# Editing a nanobody against a CheY-like receiver domain

The starting design is a nanobody that sets its CDR2 and CDR3 loops against a largely helical patch of the target, a CheY protein or CheY-like receiver domain from Paracoccaceae. Every structure and binding effect here is predicted by computation, not measured.

Target sequence: MSTLNLAGRRIFVVEDEALLAWDICAQIEACGGVVIGPAMSLAAAHDALQENSDLDGSVLDIRLGKEMAYPLIEPLEHAGVPVVFASSESREGIPSRYAHIPLFRKPIDFRQVAKQLFTGR

Starting nanobody, numbered sequentially along the chain: QVQLVESGGGLAQAGGSLRLSCAASGRTFSIGSVAWFRQPPGKEREFVAAGLRNGDFAYYADSVKGRFTISRDNAKNTVYLQMNSLKPEDTAVYYCAASERRFAMPESGFDYWGQGTQVTVSS

Predicted structure:
Amino acid sequence: MSTLNLAGRRIFVVEDEALLAWDICAQIEACGGVVIGPAMSLAAAHDALQENSDLDGSVLDIRLGKEMAYPLIEPLEHAGVPVVFASSESREGIPSRYAHIPLFRKPIDFRQVAKQLFTGR
Amino acid sequence: QVQLVESGGGLAQAGGSLRLSCAASGRTFSIGSVAWFRQPPGKEREFVAAGLRNGDFAYYADSVKGRFTISRDNAKNTVYLQMNSLKPEDTAVYYCAASERRFAMPESGFDYWGQGTQVTVSS
């Protein structure tokens, strides 16, 4: 039983591995959040951003098959949506312009991610 | 209330195929996700596959990935499990399950269950 209550906050999830995507989404819903996605490709993620407003947070896998999630960052930040990375990779490969985005190593505990997304909110 | 009835089980040869069906009735509008589980003889029930009702997303246990496919026909309120390249270790009672949540955790988040259908795979 989680002590976290997301109170219907809308969390955008981008993850290309189906089991991991399901697990993150299940954690969000168990805490009372609303999952937007999961988007399993960059193209699906762009479509989801166009179709959904009022996102409260986002969790992005860095690698989406052969593509990277970085093109999603500017639209999300422009909309005021907090972003975290969830990745099995190290920070070494992340461009310096994205160094401000928190990185969580997989497997993630969404309760820890929520603290980062919603501190002071 | 949601009621689930499985069908399509039976005897198959190793390497063969079967398609299981799960017919849903009752208040099916509230279903967000569906899953298949199985219980091999003398073992605990184990996860096989799950998917969103709308078909946008599915995932599989490692032991069946690439061989089994979950699908659905929403007009008929029916979920399918296509089982290809069957192995003797696939022998089990197969259960359909459903949840009102889109992303229910395996076994703990599925509230509606069918009665099960026997699948037997001979070598």

The binder surrounds the target's Trp22 with Ser33 from CDR1, Ala50, Leu52, Phe57 and Tyr59 from CDR2, and Phe103 and Ala104 from CDR3. Further along the target helix, binder Arg102 pairs with Glu29, and binder Met105 rests on Ala26. Each mutant makes one edit to the current lead, initially this design.

## Arg102Ser

Binder Arg102, in CDR3, forms a salt bridge with target Glu29. If Arg102Ser is applied, predicted binding stays about flat, so the lead is unchanged.

Serine makes a backbone hydrogen bond to Glu29 instead, while binder Arg101 and Met105 pick up target Ala30 and Asp23, respectively. These contacts may offset the lost bridge.

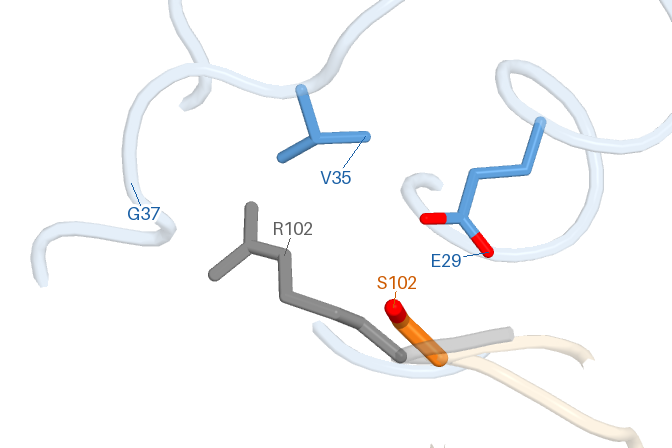
Arg102Ser with the old side chain in gray, the new one in orange, and target Glu29, Val35 and Gly37 in blue. Here and below, any dashes link polar atoms that lie close in one sampled model; the text goes by what most predictions agree on, which may be fewer bonds.

## Gly51Asp

Gly51, in the binder's CDR2, just grazes target Trp22. Gly51Asp makes predicted binding weaker.

The mutant cannot be placed reliably on the target. There may be little room for a side chain here, especially a charged one.

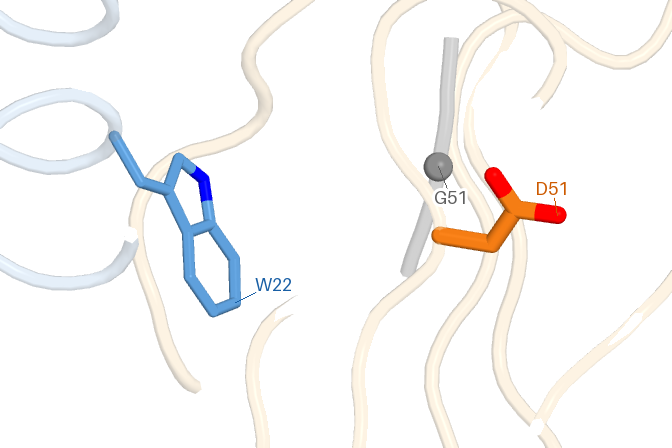
Gly51Asp with target Trp22.

## Met105Lys

Binder Met105 lies against target Ala26. The Met105Lys variant is predicted to bind better and becomes the current lead.

Lysine only brushes target Trp22, Asp23 and Ala26, so direct contacts do not explain the gain. A flexible, positive side chain may suit the neighborhood of acidic Asp23, although no salt bridge appears in this model.

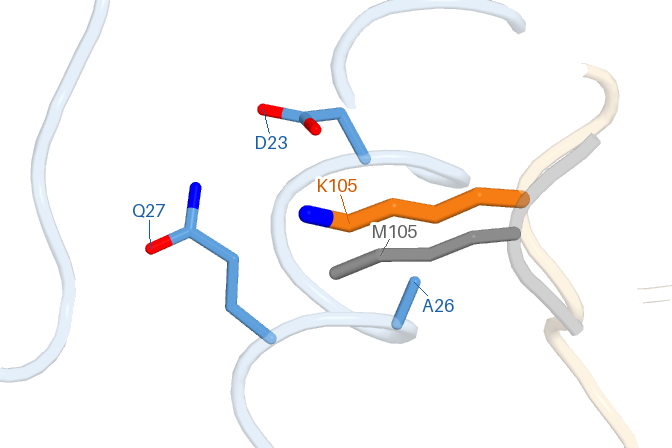
Met105Lys with target Asp23, Ala26 and Gln27.

## Lys105Val

The newly installed Lys105 skims target Trp22, Asp23 and Ala26. The Lys105Val variant's modelled grip is looser than before, so lysine stays.

Valine keeps no consistent contact with the target. It is uncharged and probably too short to reach the helix.

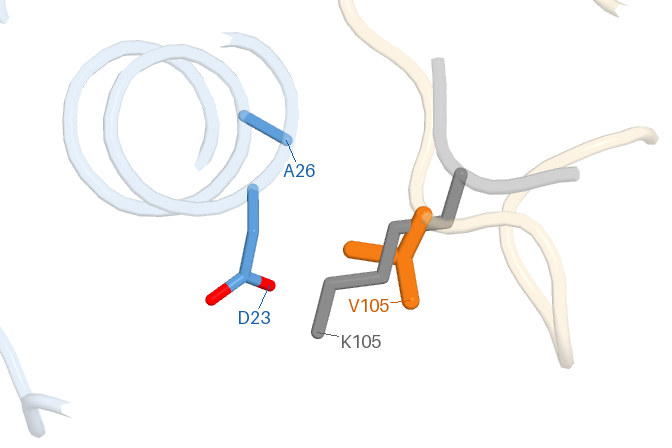
Lys105Val with target Asp23 and Ala26.

## Lys105Tyr

This edit replaces the same lightly touching lysine with an aromatic ring. In silico, Lys105Tyr should lower affinity for the target.

Tyrosine does reach target Ala26, as methionine did. Reach alone therefore seems insufficient, and lysine's charge or flexibility may matter more.

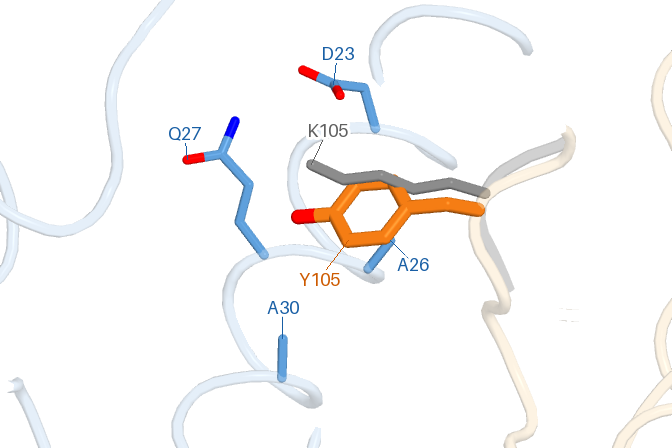
Lys105Tyr with target Asp23, Ala26, Gln27 and Ala30.

## Ala104Glu

Binder Ala104, in CDR3, makes a backbone hydrogen bond to target Trp22. On this prediction, Ala104Glu would make binding much weaker.

No dependable binding pose emerges. With the backbone so close to the tryptophan, a longer, charged side chain probably has nowhere to go.

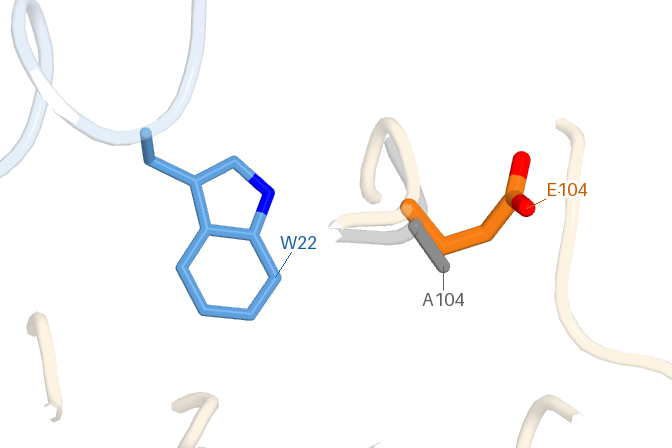
Ala104Glu with target Trp22.

## Leu52Tyr

Leu52, in the binder's CDR2, presses against target Trp22. If Leu52Tyr is applied, binding is expected to drop sharply.

The model finds no convincing placement for this mutant. A rigid ring may be too bulky for the space that leucine fills.

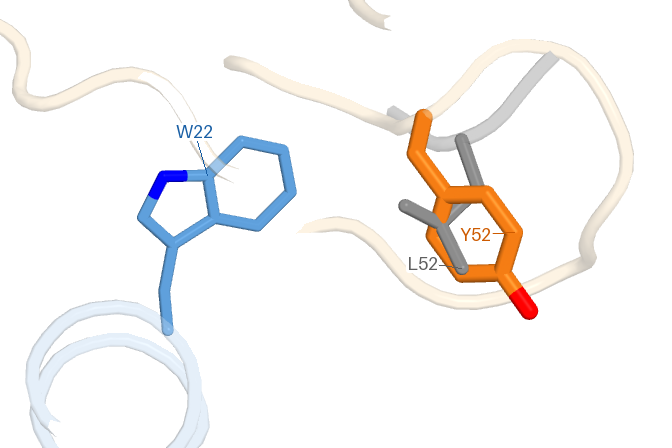
Leu52Tyr with target Trp22.

## Gly51Ser

Binder Gly51, at the fringe of target Trp22, now receives a small polar side chain. Gly51Ser makes computed binding weaker.

Serine has no stable target contact, and the interface shifts. Binder Phe47 and Pro106 meet Trp22 and binder Arg53 hydrogen-bonds to the target's Gly37 backbone, but binder Phe57 loses Ala21 and Trp22. Together with the aspartate result, this suggests the loop depends on glycine's small size or backbone freedom.

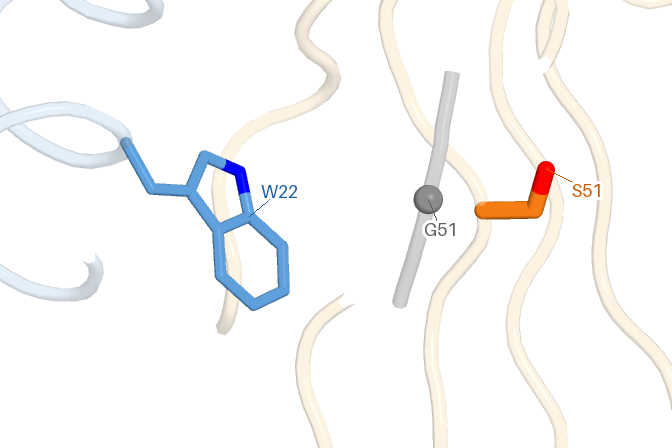
Gly51Ser with target Trp22.

## Ala50Ile

Binder Ala50, in CDR2, offers target Trp22 just a methyl group. The Ala50Ile variant is predicted to bind better and takes over as the current lead, retaining Lys105.

Isoleucine also sits against Trp22, plausibly filling space that alanine left open. Binder Lys105 now forms a salt bridge with target Asp23, which may contribute too.

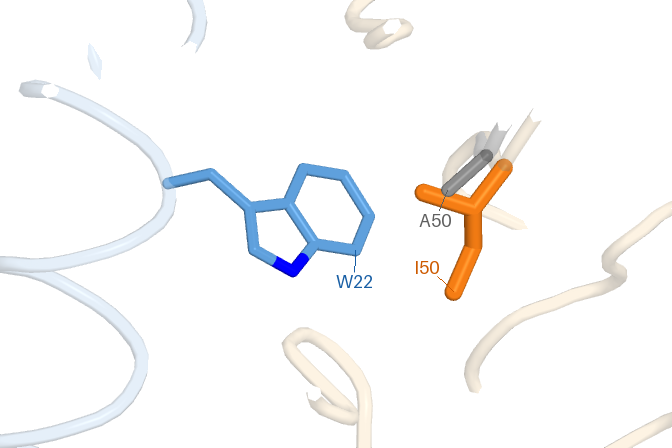
Ala50Ile with target Trp22.

## Arg102Glu

In the current lead, binder Arg102 has a backbone hydrogen bond to target Glu29 and also bonds to the backbone of target Val35. The Arg102Glu variant's predicted grip is looser than before.

The Glu29 bond survives, but the Val35 bond goes. Since neutral serine was tolerated in the starting design, the likelier problem is placing a negative charge beside Glu29.

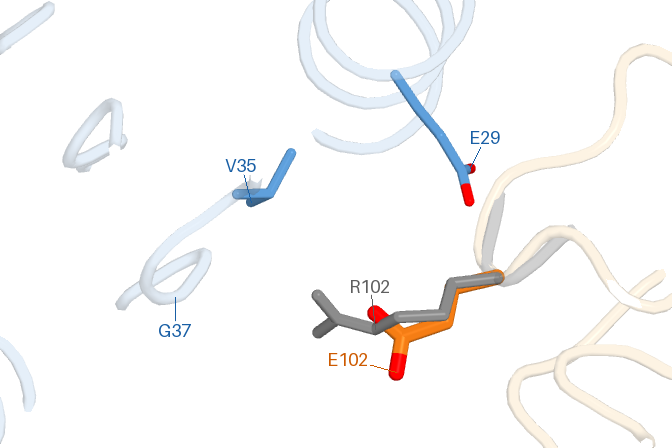
Arg102Glu with target Glu29, Val35 and Gly37.

## Phe103Ile

Binder Phe103 nestles among target Trp22, Cys25, Ala26, Val35 and Pro38, with a backbone hydrogen bond to Glu29. In silico, Phe103Ile should lower affinity greatly.

The mutant's position on the target becomes uncertain. Isoleucine is hydrophobic too, but its branched shape probably cannot fill the space between helix and strand as a flat ring does.

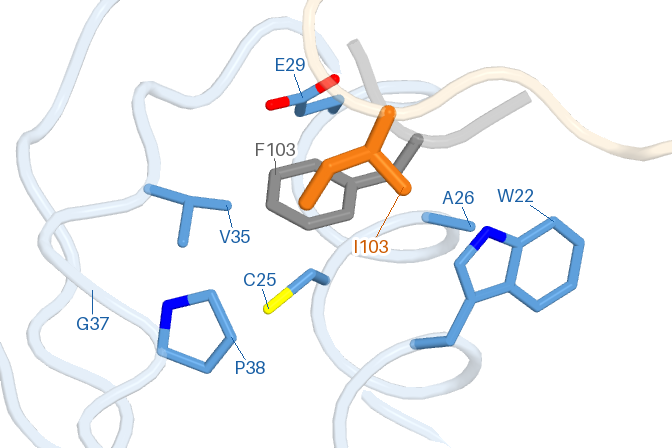
Phe103Ile with target Trp22, Cys25, Ala26, Glu29, Val35, Gly37 and Pro38.

## Ala58Val

Ala58, in the binder's CDR2, has only a glancing contact with target Ala18. On this prediction, Ala58Val would make binding weaker.

Valine touches Ala18 just as lightly, and binder Arg102 regains its salt bridge with target Glu29. The contacts leave the decline unexplained.

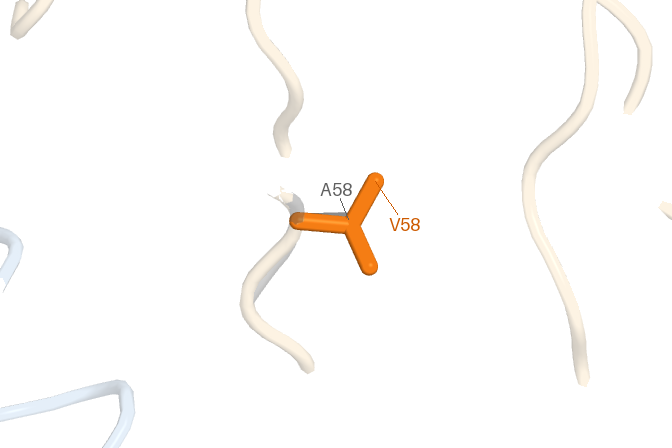
Ala58Val, with no target residue close enough to be drawn.

## Phe103Pro

This edit removes the binder ring that spans target Trp22, Cys25, Ala26, Val35 and Pro38. If Phe103Pro is applied, predicted binding falls steeply.

Proline contacts only Trp22, including a backbone hydrogen bond, while binder Arg102 moves onto Trp22, Cys25 and Ala26. The binder also loses its backbone bonds from Arg102 to Glu29 and from Ala104 to Trp22, along with Lys105's bridge to Asp23. Without the ring, and with proline constraining its backbone, CDR3 appears to settle differently.

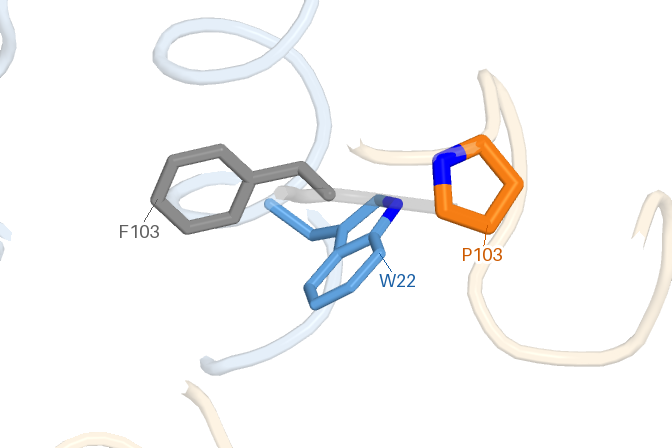
Phe103Pro with target Trp22, the old binder laid onto the new pose.

## Tyr59Asn

Binder Tyr59, in CDR2, leans on target Leu19 and Trp22. Tyr59Asn makes modelled binding weaker.

Asparagine touches both and adds target Ala18. Touching more residues need not help: a small polar amide probably covers this greasy patch less well than a ring.

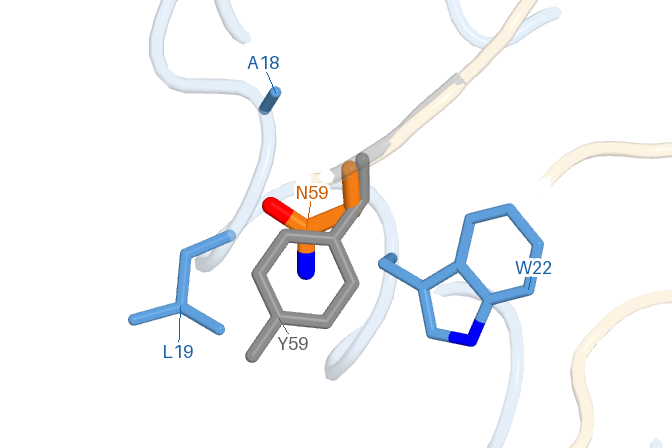
Tyr59Asn with target Ala18, Leu19 and Trp22.

## Phe57Leu

Binder Phe57, in CDR2, covers target Ala18, Ala21, Trp22, Pro38 and Met40. The Phe57Leu variant is predicted to bind far better and becomes the current lead, retaining Ile50 and Lys105.

Leucine keeps the same partners. Binder Arg102 gains a hydrogen bond to the target's Gly37 backbone, while Lys105 loses its bridge to Asp23. The smaller side chain may let the surfaces seat more closely, though the contacts alone hardly account for so large a gain.

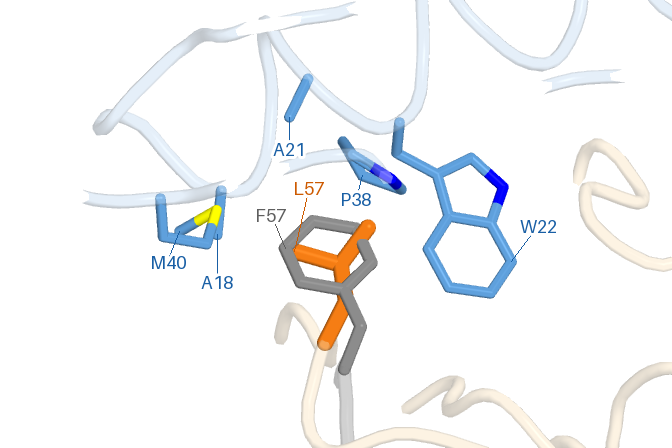
Phe57Leu with target Ala18, Ala21, Trp22, Pro38 and Met40.

## Phe103Ser

Binder Phe103 still bridges the target helix and the Val35 and Pro38 surface beside it. The Phe103Ser variant's predicted grip is far looser than before.

No trustworthy pose results. Small, polar serine presumably leaves the hydrophobic space unfilled, consistent with the need for a ring suggested by isoleucine and proline.

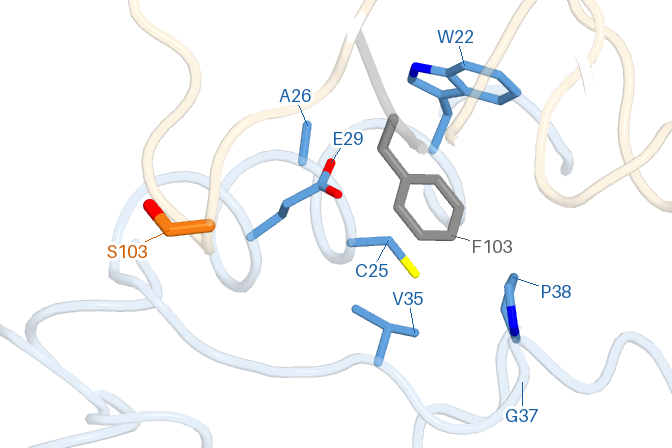
Phe103Ser laid onto the earlier design's pose, with target Trp22, Cys25, Ala26, Glu29, Val35, Gly37 and Pro38.

## Lys105Phe

In the current lead, binder Lys105 rests against target Ala26. In silico, Lys105Phe should lower affinity substantially.

The model cannot settle on a binding pose. As with valine and tyrosine, removing a flexible, positive side chain seems costly, though the contacts do not show why this drop is larger.

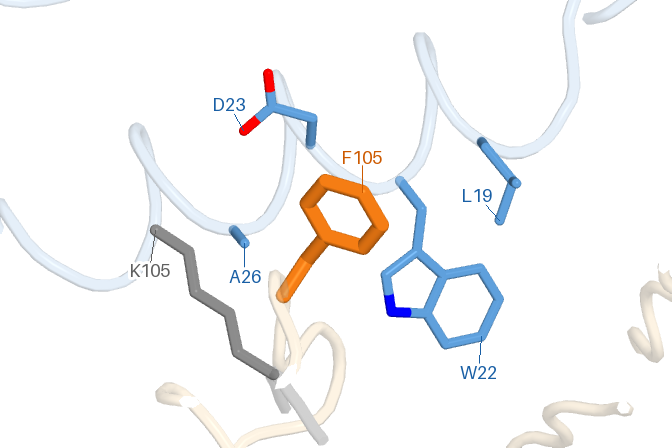
Lys105Phe with target Leu19, Trp22, Asp23 and Ala26.

## The resulting design

The best design overall carries Ala50Ile, Phe57Leu and Met105Lys. It is predicted to bind far better than the start, with a confidently modelled interface.

Final sequence: QVQLVESGGGLAQAGGSLRLSCAASGRTFSIGSVAWFRQPPGKEREFVAIGLRNGDLAYYADSVKGRFTISRDNAKNTVYLQMNSLKPEDTAVYYCAASERRFAKPESGFDYWGQGTQVTVSS

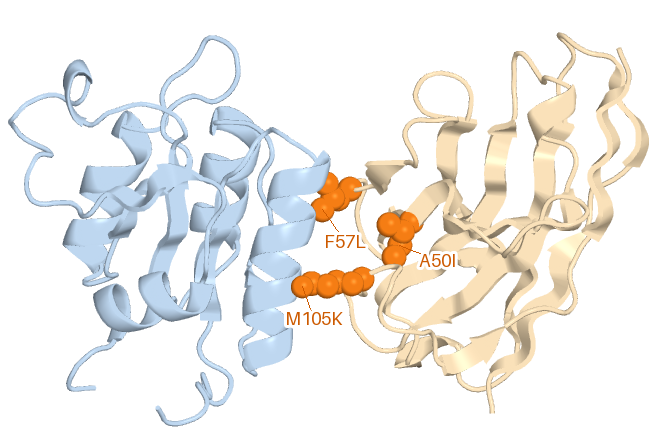
The final complex, with the target pale blue, the binder pale orange, and side chains that differ from the start as orange spheres.

## What this target wants from a binder

The predictions favor a well-fitted, mostly hydrophobic surround for target Trp22. In the binder's CDR2, that means isoleucine at 50, leucine at 52 and 57, and tyrosine at 59. Fit appears to matter more than size, since position 50 benefits from a larger side chain and 57 from a smaller one.

In CDR3, they favor Phe103 between the target helix and Val35 and Pro38, with a small Ala104 making its backbone bond to Trp22. Lysine is the preferred residue tried at 105, near target Asp23, even though its salt bridge comes and goes. Position 102 accepts arginine or, in the starting design, serine.

The predictions argue against acidic residues at binder positions 51, 102 and 104, valine at 58 or 105, and aromatic rings at 52 or 105. They also favor keeping Gly51 and, above all, the ring of Phe103, where every replacement tried brings a large predicted loss.